Student: The target is an AraC family ligand binding domain-containing protein from Niabella.

Target sequence: MPRQVIRVCQDQQLLSNLYVTDIGYYPRAAFHFREREHGCSQHILIYCTGGKGWAIIAGNKLTIKEGEYLVIPADVKHRYGADEDQPWSIYWAHFNGVSSGNFIELLLKNCIHHVGSAIYNEKRTILFDDIYRTLESGYSVDHLFYLNMMFSSYLGTFCFPQFLNPPYQEEKARLISLLNTCRSILWKR

Starting minibinder: MRLRLTEAQLRAIERVASPPASLVDAALAVKDEDGNDVYLVVEKRGDRVSYRLVPPEDADFLA

Structure prediction before any mutation:
Amino acid sequence: MPRQVIRVCQDQQLLSNLYVTDIGYYPRAAFHFREREHGCSQHILIYCTGGKGWAIIAGNKLTIKEGEYLVIPADVKHRYGADEDQPWSIYWAHFNGVSSGNFIELLLKNCIHHVGSAIYNEKRTILFDDIYRTLESGYSVDHLFYLNMMFSSYLGTFCFPQFLNPPYQEEKARLISLLNTCRSILWKR
Amino acid sequence: MRLRLTEAQLRAIERVASPPASLVDAALAVKDEDGNDVYLVVEKRGDRVSYRLVPPEDADFLA
């Protein structure tokens, strides 16, 4: 997000507690690598949906594989990257806010050494896609309020997975196949 | 700036830039001609592919 938009988030009472700064999706991210000696000023959430990656945080070497997520608090030194042979596919978000540390504590509650498990649920991907498309459409105050509510819900799917409805195994497989078909048609445009 | 790209890196860039992807982002760690790290950001929106080189000191917004 542009610096001017970030300033709006910081100055608005309903936005200043928690706001997304940047998001993306890297499918099969070959040669993805980051190193931040002094950390990043934003918190980072990385959700792996395919392949695997690695991270080094506080001297611990971690593997992040499909169905896992990585939580990196702001200002924490880190390195991470895609596996050379099976590069990860990741949904990632950078976020901040005066209460964002409390959301990090909730996320870390389900983690072992910054890595947690997130069983596949289509609600999580649908929420991410909605947030992403809203950011692509504009930065009006209404867009930012909507994003704040949707991003809080997105974090909730990692913090409180017990409230997610488990999909039927057969219907889940059929729905994933249909979604992949629709996604393939859209990507050809 | 000039880049030193391996054949594997070229294939990875080509995969992102080629159909069927219509909305795909990528951020590759590559080398310039002096061996320094730089991030190659590839963005595909429909038929358009854009390339941007982002030095590490300016890349905090990228995962």

Every structure and every effect on binding here is a computational prediction, not a measurement.

Tell me if Pro19Asn with Ala63Pro in the binder compromises binding.

Tutor: Yes, predicted binding is compromised. Binder Pro19 has no steady target contact, while its terminal Ala63 rests on target Trp92 and makes a backbone hydrogen bond to target His32. The variant cannot be placed reliably, so contacts don't explain the loss. The start remains the running best.

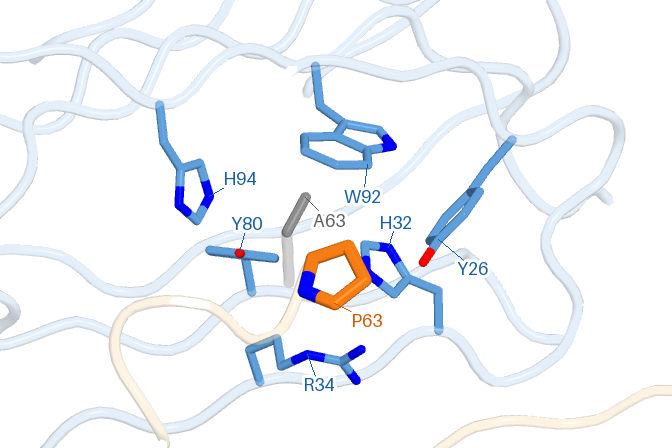
Ala63Pro is shown with the old side chain gray, the new one orange and target residues, including His32 and Trp92, blue. Throughout, dashed lines are the polar contacts of just the one model drawn; some don't hold up in repeat predictions, and the text doesn't count them.

Student: Is binding lower or higher after Asp25Gln and Asp60Arg?

Tutor: Lower, by prediction, with no dependable pose. Binder Asp25 hydrogen-bonds to target Tyr132, and binder Asp60 forms a salt bridge with target Arg36. Arginine at 60 would turn that attraction into repulsion, a plausible cost, though either edit could be responsible.

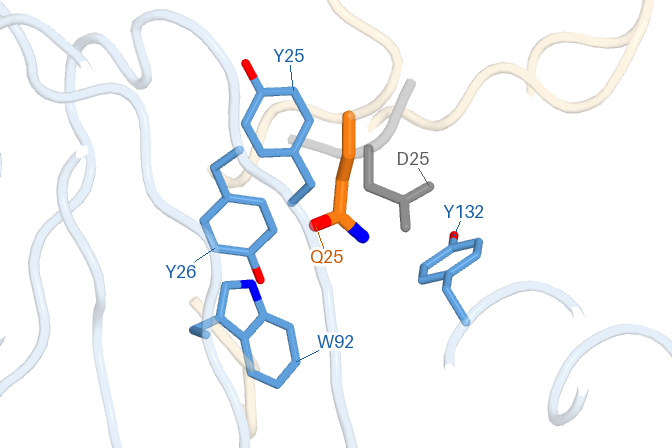
Asp25Gln is overlaid on the earlier pose beside target Tyr26 and Tyr132.

Student: Before I order Ala8Thr with Arg15Glu, does the pair hurt binding?

Tutor: Yes, modelled binding suffers. In the binder's first helix, Ala8 lies against target Phe31 and Arg15 hydrogen-bonds to the backbone of target Arg28, despite their like charges. Glutamate ought to suit that positive neighbor, while threonine might crowd the ring, but the new placement is too uncertain to tell.

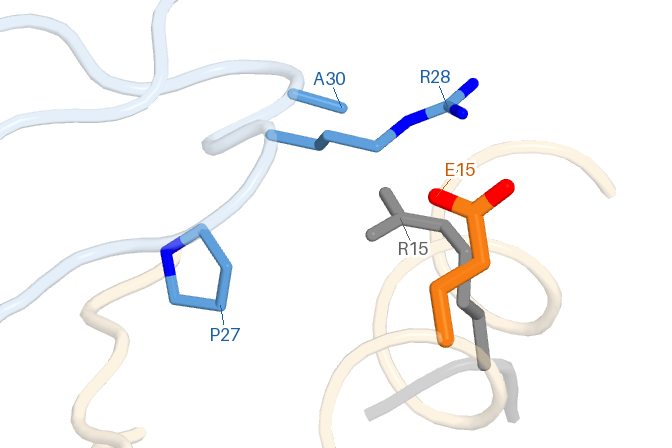
Arg15Glu appears with target Pro27, Arg28 and Ala30.

Student: Tell me if Leu62Arg and Ala63Leu compromise binding.

Tutor: Yes, they are predicted to. The binder's tail uses its backbone to hydrogen-bond with target His32, Arg34 and Arg36. No clear pose emerges, but added positive charge near two arginines, or a bulkier end against target Trp92, could unsettle it.

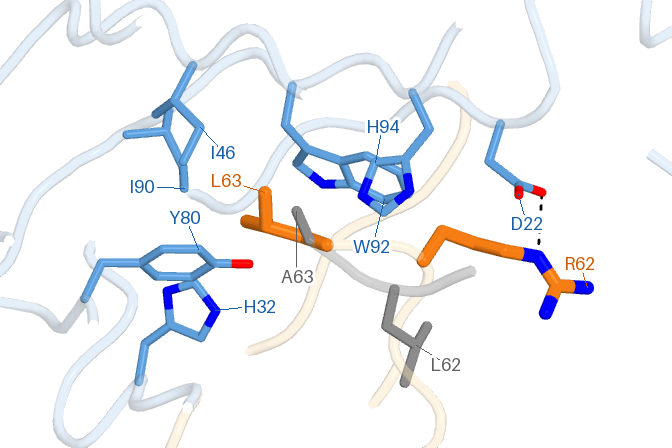
Leu62Arg and Ala63Leu are drawn with target His32, Trp92 and His94.

Student: Is binding lower or higher with Tyr39Met and Phe61Lys?

Tutor: Lower in the prediction, and the pose is uncertain. Tyr39, on the binder's second strand, hydrogen-bonds to target Arg34 and the backbone of target Phe33; methionine has no hydroxyl for that job. Binder Phe61 only grazes the target, though a lysine there may also contribute.

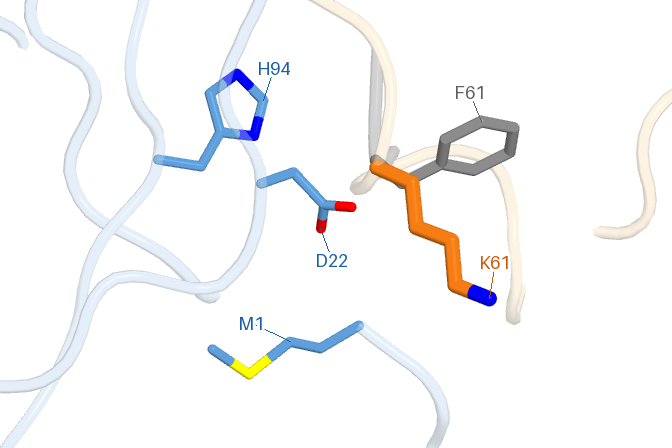
Phe61Lys is shown near target Asp22 and His94.

Student: Before Val16Gln and Ala63Pro go on the order sheet, do they hurt binding?

Tutor: No, predicted binding improves greatly, and this becomes the running best. In the binder's helix, Val16 has no steady partner, whereas Gln16 lies against target Tyr26 and hydrogen-bonds to the backbone of target Pro27 and Arg28. Binder Pro63 keeps alanine's contacts and adds target Tyr26. Binder Asp25 also gains hydrogen bonds to target Tyr25 and Trp92, although some contacts elsewhere are lost. Glutamine's amide reaching the target backbone is an appealing explanation, but neither edit is tested alone.

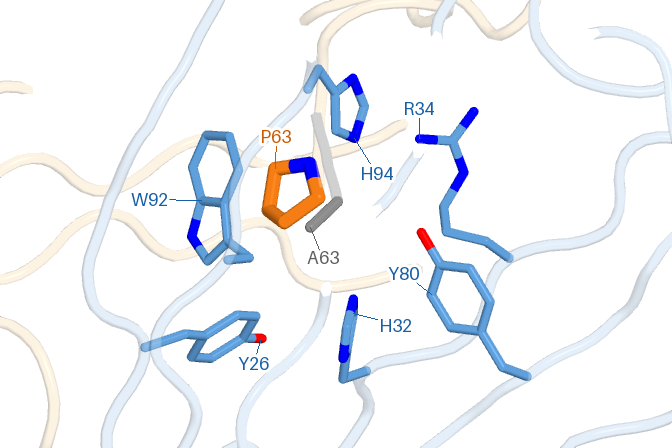
Ala63Pro is drawn among target Tyr26, His32 and Trp92.

Student: Tell me if Leu23Arg, Val24Leu, Ala26Gly and Ala29Ser compromise binding.

Tutor: Yes, severely, according to the prediction. These residues on the binder's first strand meet target Tyr132, Pro27, Tyr26 and Phe31, respectively. Without a trustworthy pose I can only infer that glycine loosens the strand, or that the other replacements fit this largely aromatic surface poorly.

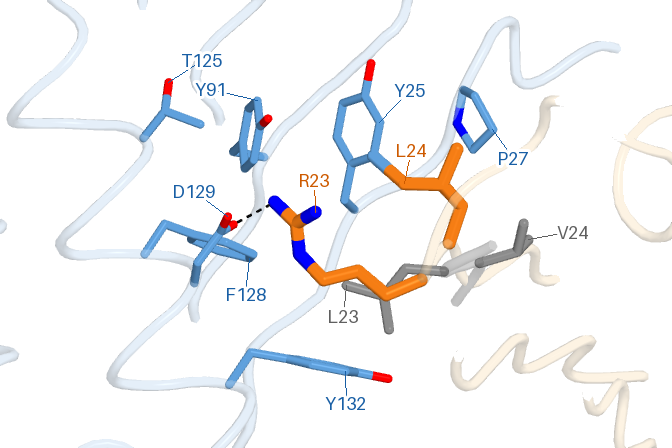
Leu23Arg and Val24Leu appear with target Tyr25, Pro27 and Tyr132.

Student: Is binding lower or higher after Gln16Glu and Leu62Asn?

Tutor: Much lower, as computed, with no settled pose. Binder Gln16 can donate hydrogen bonds to the backbone of target Pro27 and Arg28, which charged glutamate cannot do. Binder Leu62 bonds through its backbone, so asparagine's effect is harder to judge.

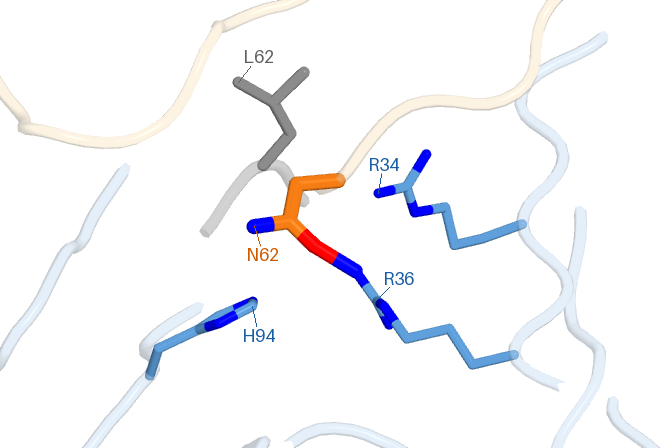
Leu62Asn is shown with target Arg34, Arg36 and His94.

Student: Before I order Ala8Asp, Gln9Glu, Arg15Ser and Leu23Ile, do they hurt binding?

Tutor: Yes, expected binding suffers badly. Binder Ala8 and Gln9 sit against target Phe31, where carboxylates would probably pay to shed water. Isoleucine also reshapes the binder side chain facing target Tyr132. The variant has no reliable placement to separate these possibilities.

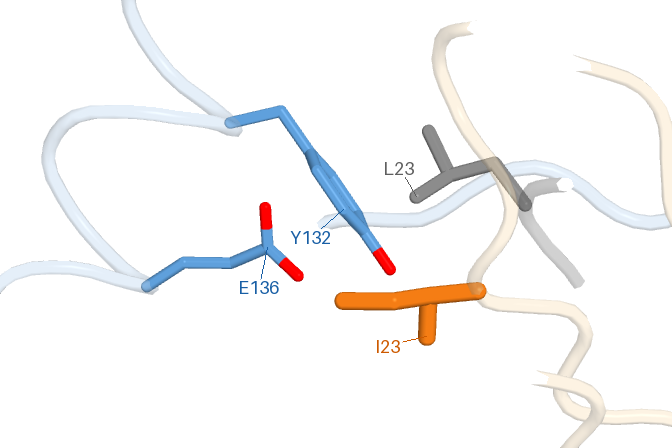
Leu23Ile is superimposed on the earlier pose near target Tyr132 and Glu136.

Student: Tell me if Gln9His with Tyr39Trp compromises binding.

Tutor: Yes, the predicted loss is large and the pose unresolved. Binder Gln9 touches target Phe31, while binder Tyr39 both leans on and hydrogen-bonds to target Arg34. Tryptophan is bigger and lacks the hydroxyl, so being aromatic may not suffice there, though histidine could share the blame.

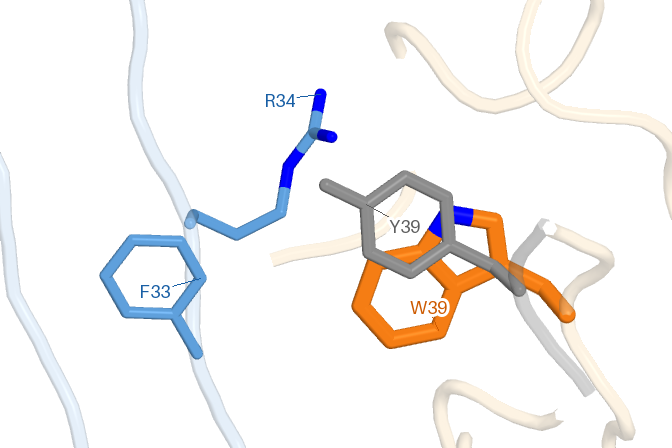
Tyr39Trp is drawn beside target Phe33 and Arg34.

Student: Is binding lower or higher with Leu28Pro and Arg45Lys?

Tutor: Far lower in the model, which finds no convincing pose. Binder Leu28 only brushes the target, but proline could distort the strand beside a backbone bond to target Phe31. Binder Arg45 hydrogen-bonds to target Tyr132 and pairs with target Glu136; lysine keeps the charge but may not span both.

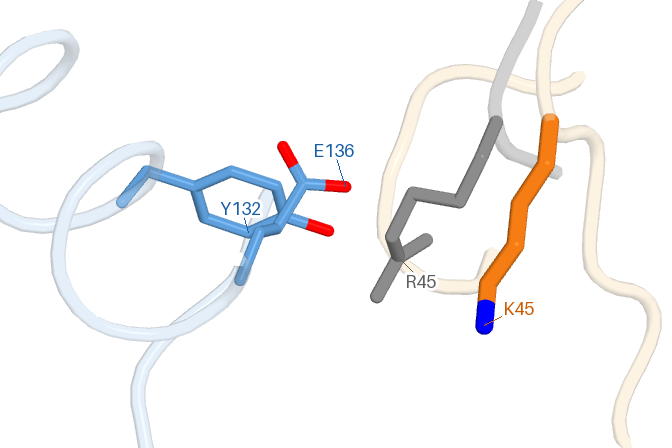
Arg45Lys is laid over the earlier pose with target Tyr132 and Glu136.

Student: Before I order Ala12Lys and Ala27Gly, do they hurt binding?

Tutor: Yes, computed binding falls sharply. Binder Ala12 sits against target Phe31, where lysine may be too long. Binder Ala27 makes a backbone hydrogen bond to target Tyr26, which glycine could keep, but on a floppier strand. Both are inferences, since the new arrangement is uncertain.

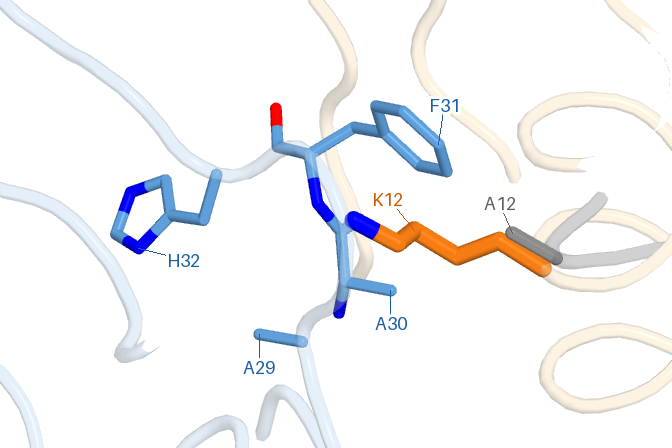
Ala12Lys is overlaid on the earlier pose near target Ala30, Phe31 and His32.

Student: Tell me if Ser22Glu and Leu23Phe compromise binding.

Tutor: They don't; they strengthen predicted binding and join the running best. Binder position 22, in a loop, has no steady contact before or after. Binder Phe23 meets target Tyr132 as leucine does, perhaps with a better fit between rings. Elsewhere, binder Gln16 gains packing against target Pro27, while binder Arg45 loses its packing against target Tyr132. These modest shifts don't settle which edit helps.

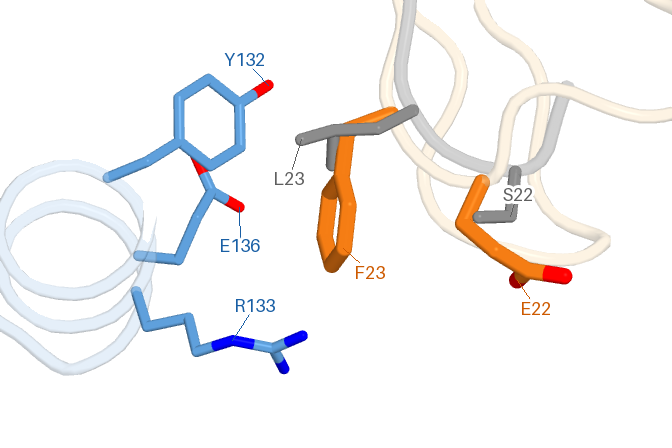
Leu23Phe and Ser22Glu appear with target Tyr132, Arg133 and Glu136.

Student: Is binding lower or higher after Arg15Glu and Ala29Tyr?

Tutor: Higher, by prediction, so both are carried forward. Binder Glu15 replaces a like-charge encounter with a salt bridge to target Arg28. Binder Tyr29 keeps the backbone bond to target Phe31 and adds packing against target Phe33, whose backbone also regains a hydrogen bond from binder Tyr39. Either edit could help. The earlier loss with Arg15Glu may therefore reflect its partner, Ala8Thr, or the different background.

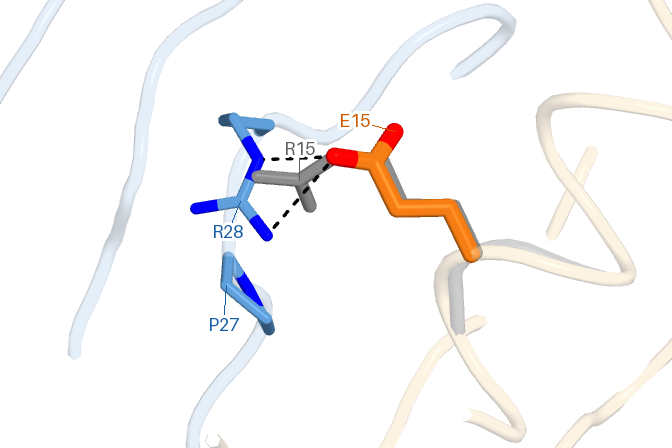
Arg15Glu is shown beside target Pro27 and Arg28.

Student: Before Phe23Ile and Asp25Ala go on the order sheet, do they hurt binding?

Tutor: Yes, modelled binding suffers greatly, leaving no credible pose. Binder Asp25 pairs its backbone with target Tyr25, nestles against target Gly24 and Trp92, and hydrogen-bonds to target Tyr132. Alanine removes the carboxylate and isoleucine removes the nearby ring, so both edits probably weaken the hold on target Tyr132.

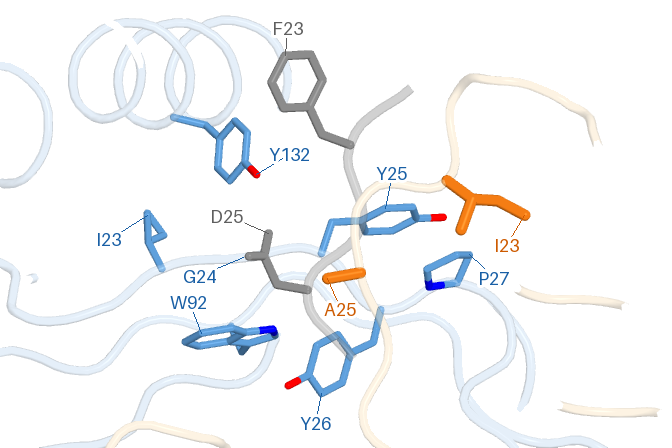
Asp25Ala and Phe23Ile are drawn with target Gly24, Tyr25, Trp92 and Tyr132.

Student: Tell me if Ala26Val, Tyr29Arg, Leu62Phe and Pro63Ile compromise binding.

Tutor: Yes, a steep drop is predicted. On the binder's strand, valine may crowd target Tyr26, and arginine takes away the ring lying against target Phe33. The larger tail residues might disturb backbone bonds to target Arg36 and His32. With the pose in doubt and the edits combined, no single cause stands out.

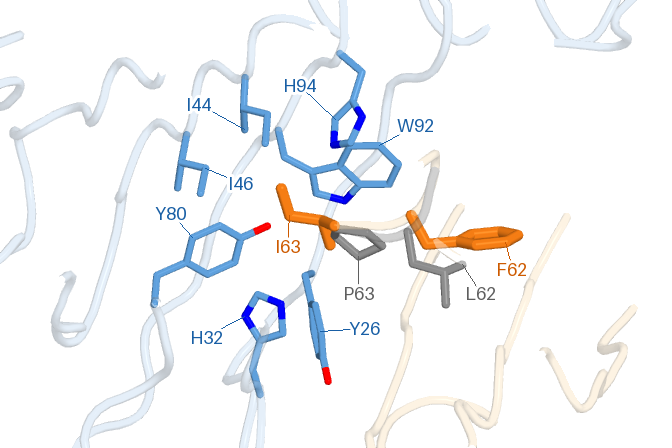
Pro63Ile and Leu62Phe appear among target His32, Tyr80, Trp92 and His94.

Student: Is binding lower or higher with Ala8Asp and Ala21Met?

Tutor: Much lower, as predicted. Binder Asp8 still touches target Phe31, and binder Met21 turns a glancing loop contact into packing against target Pro27. Binder Asp60 loses a hydrogen bond to target Ser41, but the contacts hardly explain so large a drop. Pressing a charge against an aromatic ring may be costly, which fits the other design carrying Ala8Asp, though neither isolates it.

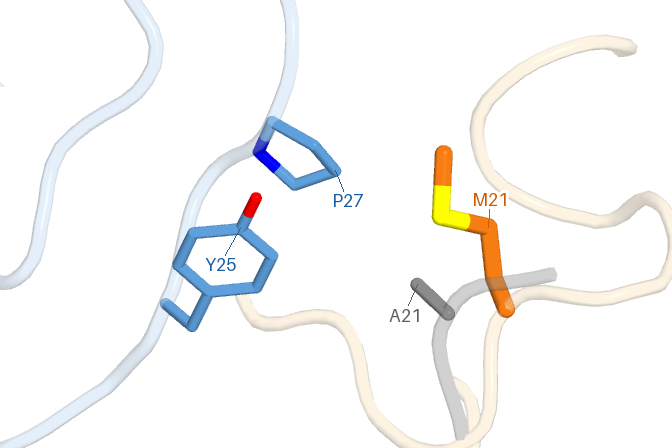
Ala21Met is shown with target Tyr25 and Pro27.

Student: Before I order Pro19Asn, Phe23Tyr, Leu53Val and Phe61His, do they hurt binding?

Tutor: No, they actually help predicted binding, making this the running best. Binder Tyr23 keeps target Tyr132, also reaches target Tyr25, Phe128 and Asp129, and hydrogen-bonds to that aspartate, as its added hydroxyl allows. Binder Asn19 now touches target Pro27, while binder Ala21 and Arg45 settle against target Tyr25 and Tyr132, respectively. Binder position 53 still has no steady contact, and binder His61 only skims target Asp22, where phenylalanine packs. Tyrosine looks the likeliest contributor, but the gain belongs to the set.

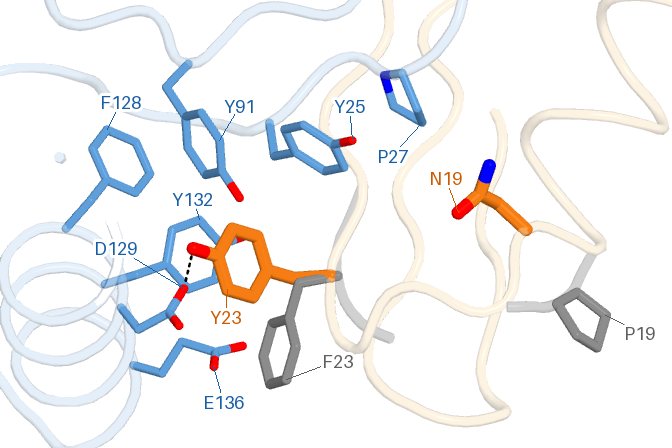
Phe23Tyr and Pro19Asn are drawn with target Tyr25, Pro27, Phe128, Asp129 and Tyr132.

Student: Which design is best overall?

Tutor: That one, with a confidently modelled interface and far better predicted binding than the start. It carries Arg15Glu, Val16Gln, Pro19Asn, Ser22Glu, Leu23Tyr, Ala29Tyr, Leu53Val, Phe61His and Ala63Pro.

Final sequence: MRLRLTEAQLRAIEEQASNPAEYVDAALYVKDEDGNDVYLVVEKRGDRVSYRVVPPEDADHLP

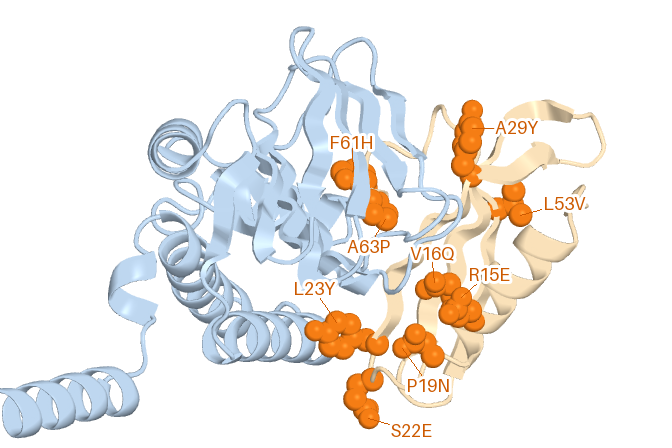
The final complex shows the target in pale blue and the binder in pale orange, with side chains that differ from the start as orange spheres.

Student: So what does this target want from a binder?

Tutor: The predictions favor a first strand that hydrogen-bonds to the target backbone and presents rings to its aromatic residues: tyrosine at 23 for target Tyr132 and Asp129, aspartate at 25 for target Tyr132, and tyrosine at 29 for target Phe33. In the binder's helix, they favor small alanines at 8 and 12 against target Phe31, glutamate at 15 opposite target Arg28, and glutamine at 16 to reach the nearby backbone. They also favor keeping binder Tyr39 for target Arg34, binder Arg45 for target Glu136 and binder Asp60 for target Arg36, with a compact proline at 63 against target Trp92.

They disfavor designs that put charge or bulk against target Phe31, glycine or proline in the first strand, isoleucine or arginine at 23, or positive charge in the tail. Because the edits always come in groups, each preference remains an inference.